Changing a minibinder against bacterial D-aminoacyl-tRNA deacylase

The target is bacterial D-aminoacyl-tRNA deacylase, with this sequence: MKIVVQRSLQSSVTVNNEVVGTIPKGMVLLVCMEKSDTDQSVQKAAEKILNLRIFSDSEGRMNENISKSGGEILAVSQFTLSWPGKKGNRPSFDNSMEPELANNFFEKFCNLLERSIVVKKGIFGENMQVTIGNDGPVTFFLEF

The starting minibinder has this sequence: GMTALEKAKKAAKEWVDANGETVLSESVRQTETHVFVRYKLREKADPNGDILVLTVIMPKPPKQ

Predicted structure:
Amino acid sequence: MKIVVQRSLQSSVTVNNEVVGTIPKGMVLLVCMEKSDTDQSVQKAAEKILNLRIFSDSEGRMNENISKSGGEILAVSQFTLSWPGKKGNRPSFDNSMEPELANNFFEKFCNLLERSIVVKKGIFGENMQVTIGNDGPVTFFLEF
Amino acid sequence: GMTALEKAKKAAKEWVDANGETVLSESVRQTETHVFVRYKLREKADPNGDILVLTVIMPKPPKQ
Repeated sequence: MKIVVQRSLQSSVTVNNEVVGTIPKGMVLLVCMEKSDTDQSVQKAAEKILNLRIFSDSEGRMNENISKSGGEILAVSQFTLSWPGKKGNRPSFDNSMEPELANNFFEKFCNLLERSIVVKKGIFGENMQVTIGNDGPVTFFLEF
Repeated sequence: GMTALEKAKKAAKEWVDANGETVLSESVRQTETHVFVRYKLREKADPNGDILVLTVIMPKPPKQ
């Protein structure tokens, strides 16, 4: 399971000229489900995301998790993260989970996050315009 | 000012310090536009702890 985490000010997703998700601040997650992923890997990833300390405390240090900071999550499925990028110039996504199953796991992931934090989502499988107000910039790529 | 590489390593140190992980390895890759610093991390200072791969991505200043 691969996730790009971007610490965010205002960010949004537009599909067919309609805003389908927006957050005032928090995290944007670009999430890729891979063939090896299980319910356990989804649970571990959700726990990690909720407990990540990437938000500033009163001293200006990254010591607060998203709940403490009052942030929200904008989650977007992004299967193209499955390409390692080391060989050739044509992307291959062979390790990406099949779309229907990937959607099911993506929803499970978001549901686990929603137990603790407001989660806004894109629409799985649609062309999306994602506007990201990266706060920093602060960008991390996690591989579970 | 700090270089993109120095910024990436600083952000990684802040992550590691804040999240209580142990660095097992570090590797650096750069392109004309970005720096990628890749860490293999162990959660909890425990030999049986889970492994997380973290990549810190920093843009380079535009050339010229």

All structures and binding effects described here are computed estimates, which only experiments could confirm.

What happens with R38P/L52V/L54Y? In the starting design, binder R38 on the second strand forms a salt bridge with target E143. On the binder's third strand, L52 rests against target K48, L142 and F144, and L54 against target F140 and L142.

Result: The variant ranks worse, and the starting design remains the working design. No reliable binding geometry emerges. Proline removes a charge and fits strands poorly, valine shortens a hydrophobic contact, and tyrosine brings bulk and a hydroxyl to a nonpolar surface. Any of these could be responsible.

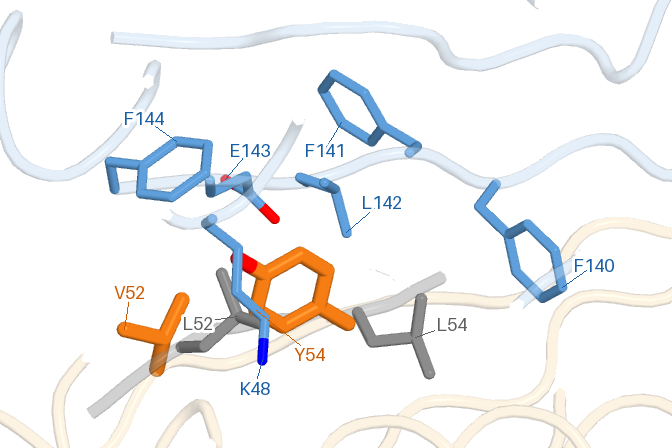
L54Y and L52V, laid onto the earlier design's pose near target K48 and F140 to F144, with old side chains gray, new ones orange and target residues blue. Only one of the repeated predictions is pictured each time, with dashes for its possible hydrogen bonds; the text counts only contacts that most of the models share.

How does N19V fare? Binder N19, in the helix, makes a hydrogen bond to the backbone of target R53.

Result: Predicted affinity is lower, and the binder's placement becomes uncertain. Valine has no side-chain group that can hydrogen-bond, and its branched shape is less suited to a helix, so the loss of this polar anchor is a plausible cause.

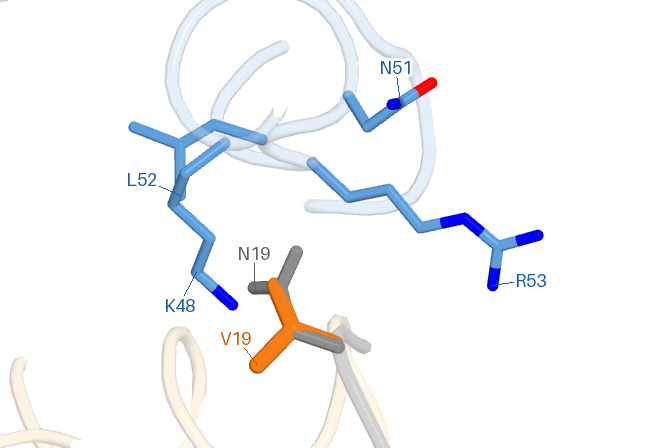
N19V laid onto the earlier design's pose, beside target K48, N51, L52 and R53.

What does E14I/E43Q/L52Q do? Binder E14, in the helix, only grazes target M62. Binder E43, on the second strand, pairs with target K48, while binder L52 lies against target K48, L142 and F144.

Result: This combination underperforms in silico, with no dependable model of the complex. Glutamine cancels the charge at position 43 and puts a polar group on a hydrophobic patch at position 52. Both could be costly, but their effects cannot be separated from that of E14I.

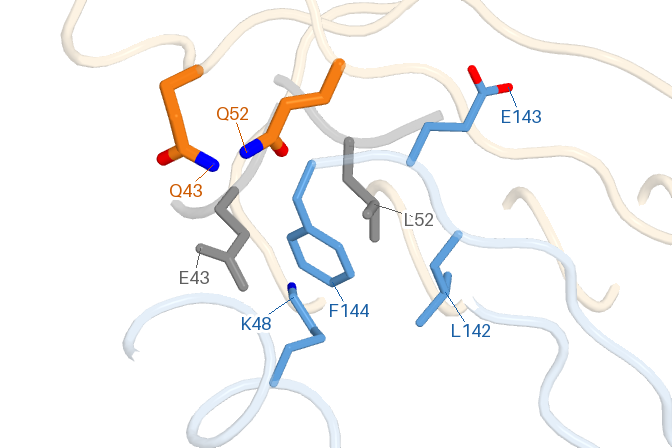
L52Q and E43Q with target K48, L142, E143 and F144.

What comes of W15F? From the binder's helix, W15 reaches a hydrophobic cluster made of target L52, I54, F140 and L142.

Result: The change is a predicted gain and enters the working design. F15 touches the same residues. Elsewhere, binder N19 now also leans on target R53, while binder P59 loses contact with target P137. The smaller, wholly nonpolar ring may fit the cluster more comfortably and let the helix settle against the loop bearing target R53.

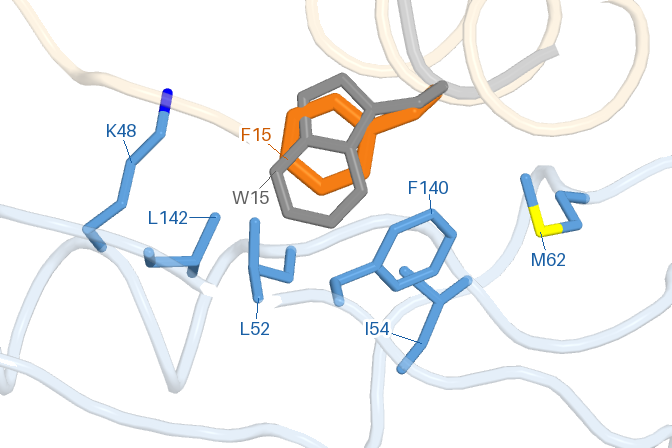
W15F among target K48, L52, I54, M62, F140 and L142.

What is the effect of I57Q? Binder I57 lies on the third strand and has no persistent contact with the target in the working design.

Result: Predicted affinity is much lower, and the binder has no well-defined position on the target. Direct contacts do not explain this. Isoleucine favors strands and may help hold the binder's own fold together, a job that polar glutamine would do less well.

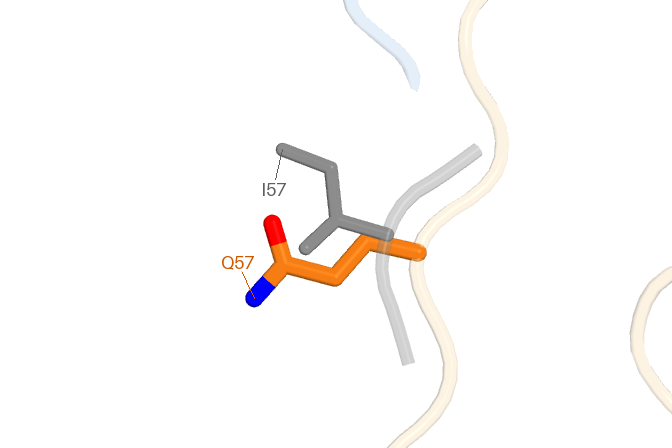
I57Q, with no target residue near enough to be drawn.

How does E21W compare? Binder E21, on the first strand, forms a salt bridge with target K48.

Result: It ranks far worse, and the modelled complex is unreliable. Tryptophan is bulky and has no side-chain oxygen to accept a hydrogen bond from lysine, so it probably takes a polar partner from target K48 and may crowd the area too.

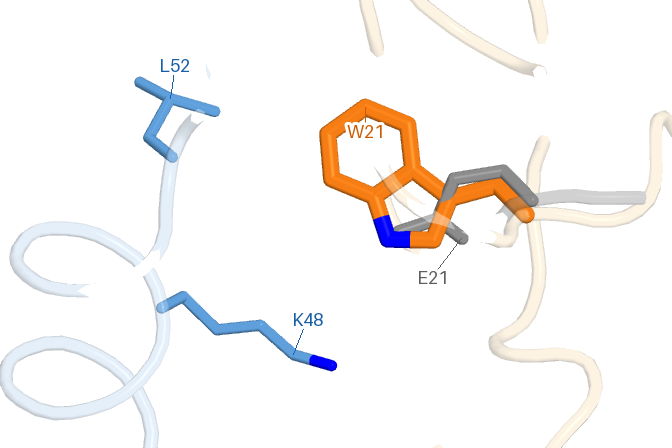
E21W next to target K48 and L52.

What about F15M? Binder F15 sits against target L52, I54, F140 and L142.

Result: A large predicted loss follows, with no trustworthy pose. Methionine is hydrophobic, but it is slim and flexible. The cluster seems to need the broad, rigid surface that both phenylalanine and tryptophan provide.

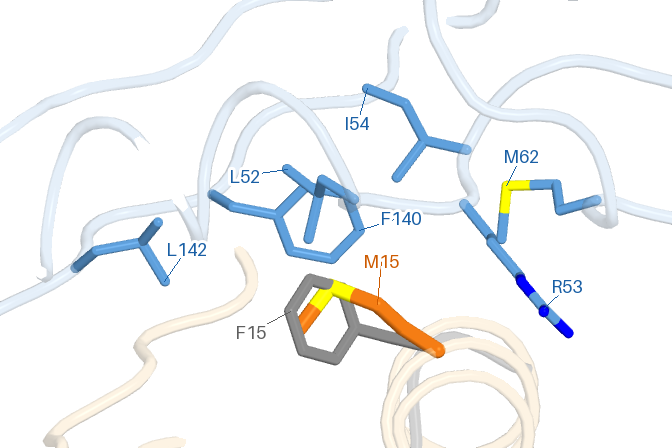
F15M with target L52, R53, I54, M62, F140 and L142.

What does I57S bring? The isoleucine being replaced, on the binder's third strand, still makes no steady contact with the target.

Result: The variant ranks far worse and cannot be placed with confidence. Two polar residues of different sizes have now given the same outcome here. The contacts offer no explanation, but a structural need for a hydrophobic, strand-forming residue would fit both.

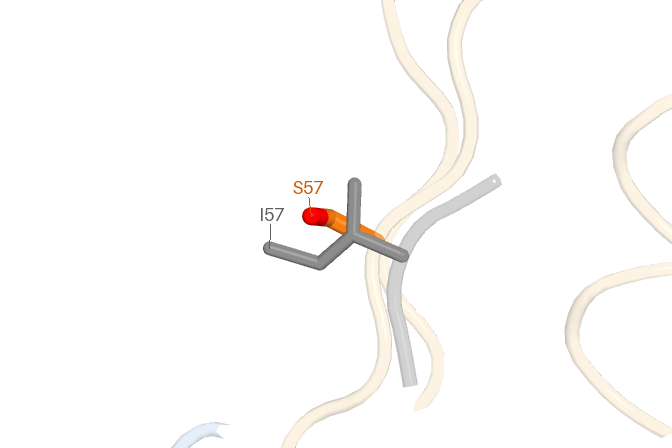
I57S, with no target residue within drawing range.

What happens with T55L? Binder T55, on the third strand, makes a backbone-to-backbone hydrogen bond with target F141 and also rests against that residue.

Result: It underperforms by a wide margin in silico, leaving the binding mode unresolved. Leucine has the same backbone groups, so the side chain is the likely problem. Threonine is compact and branches close to the backbone, which favors a strand, whereas the longer leucine may disturb the pairing or crowd target F141.

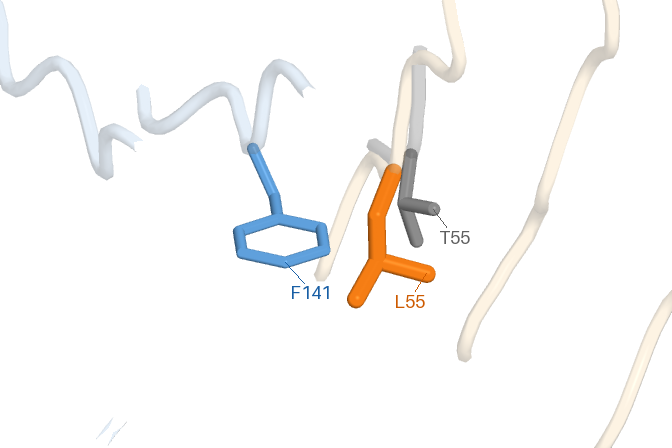
T55L beside target F141.

How does E14W fare? In the working design, binder E14 in the helix lies against target M62.

Result: Predicted affinity is lower, and no convincing pose is found. A large ring might seem a natural partner for methionine, but it may not fit here, and the glutamate it replaces may help keep the helix stable. The cause remains uncertain.

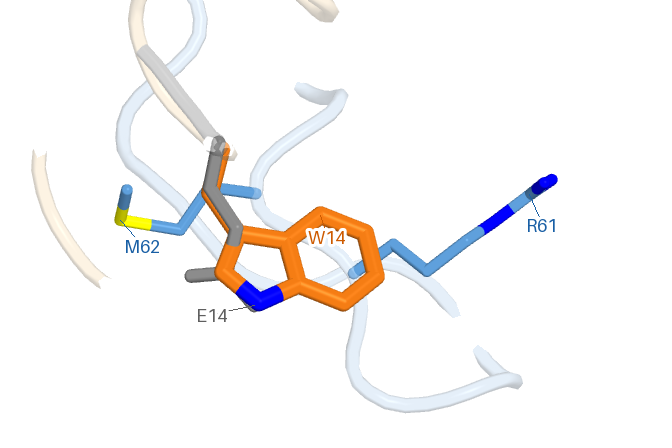
E14W near target R61 and M62.

What does N19F/E43M/D50E do? Binder N19 touches target L52 and R53 and hydrogen-bonds to the backbone of the latter. Binder E43 forms a salt bridge with target K48, and binder D50, in a loop, forms one with target K44.

Result: Together these give a large predicted loss and an uncertain placement. Phenylalanine and methionine cannot keep the polar bonds of the residues they replace, while D50E retains its charge but alters its reach. The outcome agrees with N19V, though no single change can be blamed.

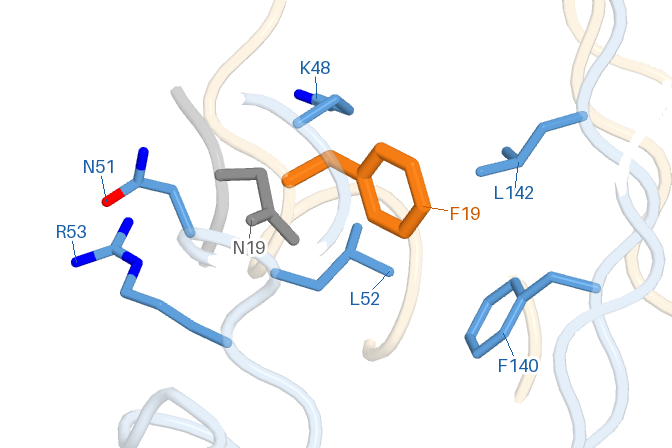
N19F with target K48, N51, L52, R53, F140 and L142.

What comes of F15Y? This adds a hydroxyl to the binder ring that contacts target L52, I54, F140 and L142.

Result: The variant ranks far worse, with no reliable arrangement of the two chains. The hydroxyl probably points into nonpolar surroundings, where it would give up water without finding a hydrogen-bond partner. An aromatic ring alone is evidently not enough at this position.

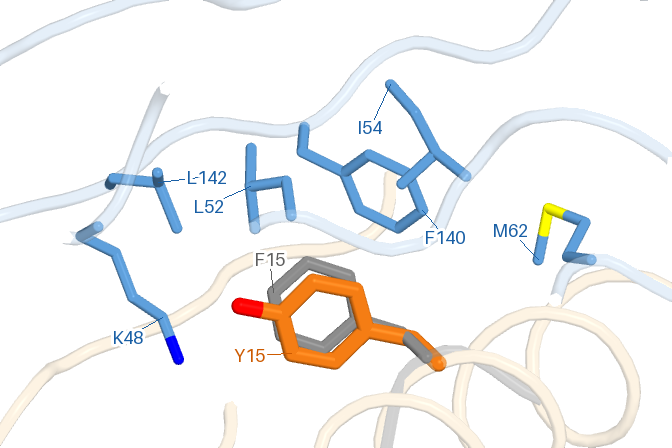
F15Y among target K48, L52, I54, M62, F140 and L142.

What is the effect of G20E? Binder G20 sits in the short loop between the helix and the first strand, with no regular contact with the target.

Result: Predicted affinity is much higher, and G20E joins W15F in the working design. E20 forms a salt bridge with target R53. The likely benefit is that an unused position now supplies an opposite charge to an arginine whose backbone is already held by binder N19.

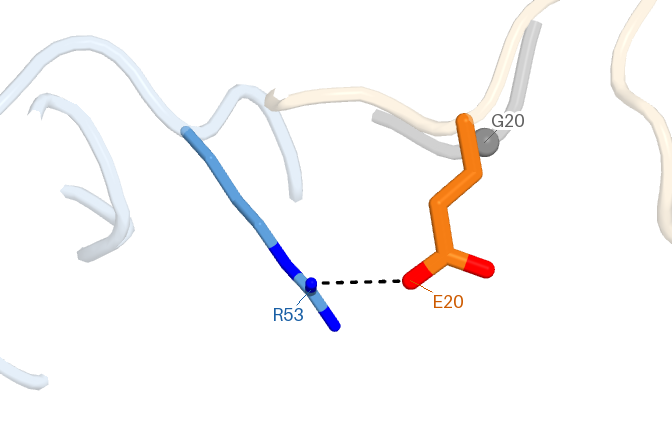
G20E beside target R53.

How does E14W/F15V/L54Y compare? Binder E14 now just brushes target M62. Binder F15 contacts target L52, I54, F140 and L142, and binder L54 shares the last two of these.

Result: It falls far below the working design in silico, and its pose is undetermined. E14W already ranked worse alone. Valine probably leaves much of the ring's space empty, and tyrosine adds a polar tip to the same hydrophobic region, but the share of each is unknown.

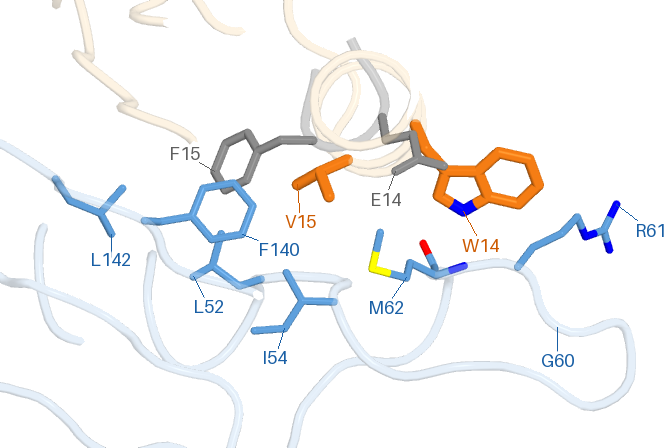
F15V and E14W with target L52, I54, G60, R61, M62, F140 and L142.

What happens with A8G/E21Y/V53K? Binder A8, in the helix, makes no steady target contact. Binder E21 has its salt bridge with target K48, and binder V53, on the third strand, touches target E143 and pairs with it through the backbone.

Result: The variant ranks better, and all three changes are carried forward. G8 stays clear of the target, Y21 hydrogen-bonds to target K48, and K53 keeps both of valine's interactions with target E143. Binder E14 settles against target M62, and binder I57 gains a backbone hydrogen bond and packing with target T139, while binder F15 loses touch with target L142.

Unlike tryptophan, tyrosine offers the target's lysine an oxygen, as glutamate did. Binder K53 may also suit the negative charge of target E143, although no salt bridge is modelled. None of the three changes can be credited alone.

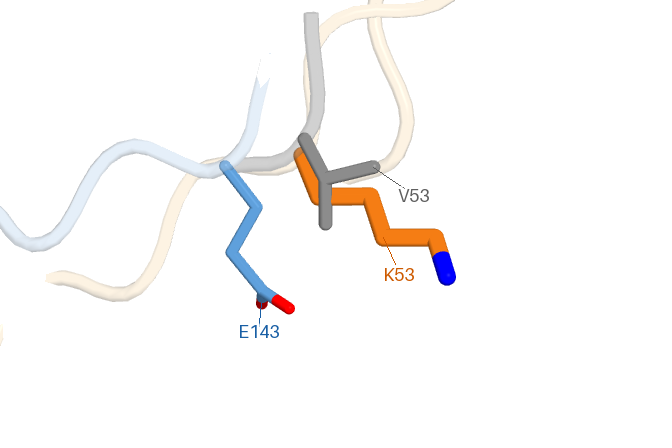
V53K next to target E143.

What about A18F? Binder A18, near the end of the helix, sits against target M62.

Result: The predicted loss is large, and the complex has no dependable geometry. Where a methyl group already reaches the target, there is probably little room for a ring, which could push the helix away.

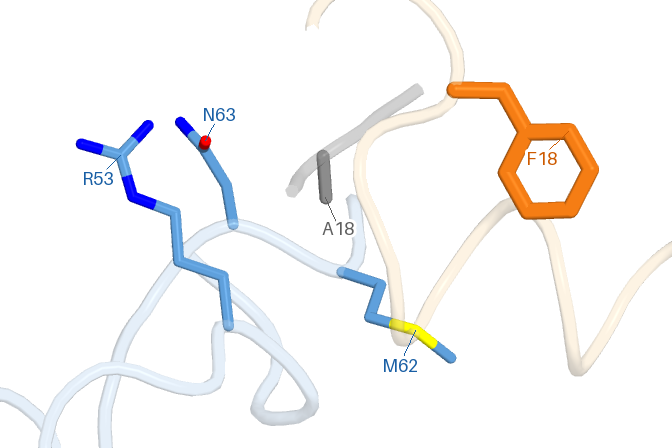
A18F laid onto the earlier design's pose, near target R53, M62 and N63.

What does Y21D/L52N/L54Y do? Binder Y21 hydrogen-bonds to target K48. Binder L52 rests on target L142 and F144, and binder L54 on target F140 and L142.

Result: Predicted affinity is far lower, with no credible pose. Aspartate may be too short to reach target K48 well, and the other two changes bring polar groups onto the hydrophobic face of the target's strand. Every variant containing L54Y or a replacement for binder L52 ranks worse, but always with other changes present.

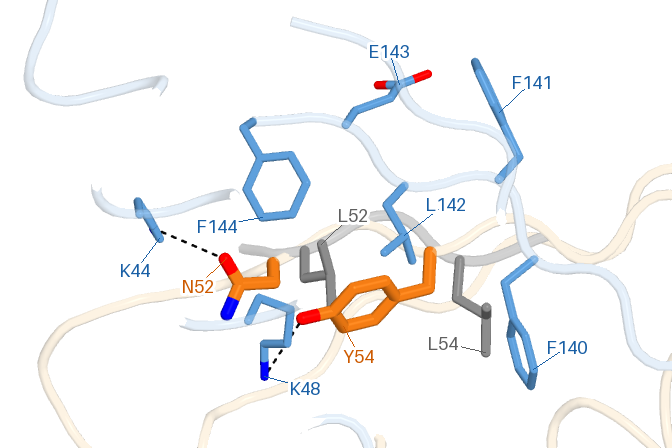
L54Y and L52N with target K44, K48 and F140 to F144.

The best design overall carries A8G/W15F/G20E/E21Y/V53K. It ranks far better than the starting design, and its interface is predicted with confidence. Its sequence is: GMTALEKGKKAAKEFVDANEYTVLSESVRQTETHVFVRYKLREKADPNGDILKLTVIMPKPPKQ

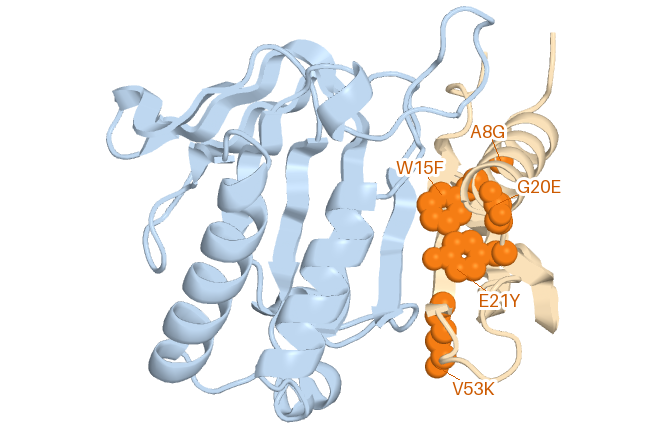
The whole final complex, with the target pale blue, the binder pale orange and side chains that differ from the start as orange spheres.

What does this target want from a binder? The predictions favor a strand that pairs with the target's own, with binder positions 53, 55 and 57 bonding through the backbone to target E143, F141 and T139. Threonine is preferred to leucine at 55, and isoleucine to polar residues at 57. Between and beside these, binder L52, L54 and V56 cover target F140, L142 and F144, and appear best kept nonpolar. From the helix, phenylalanine is the best residue tried at 15, against target L52, I54 and F140, while a small alanine at 18 and glutamate at 14 suit target M62.

Around this core, the predictions favor polar partners for the target's basic residues: binder N19 for the backbone of R53, Y21 and E43 for K48, and D50 for K44. Glutamate at 20 gives a large predicted gain by itself, although its salt bridge with target R53 is not among the final model's steady contacts. The predictions discourage large rings at 14 and 18, tryptophan at 21, a hydroxyl or a flexible chain at 15, and nonpolar replacements at 19.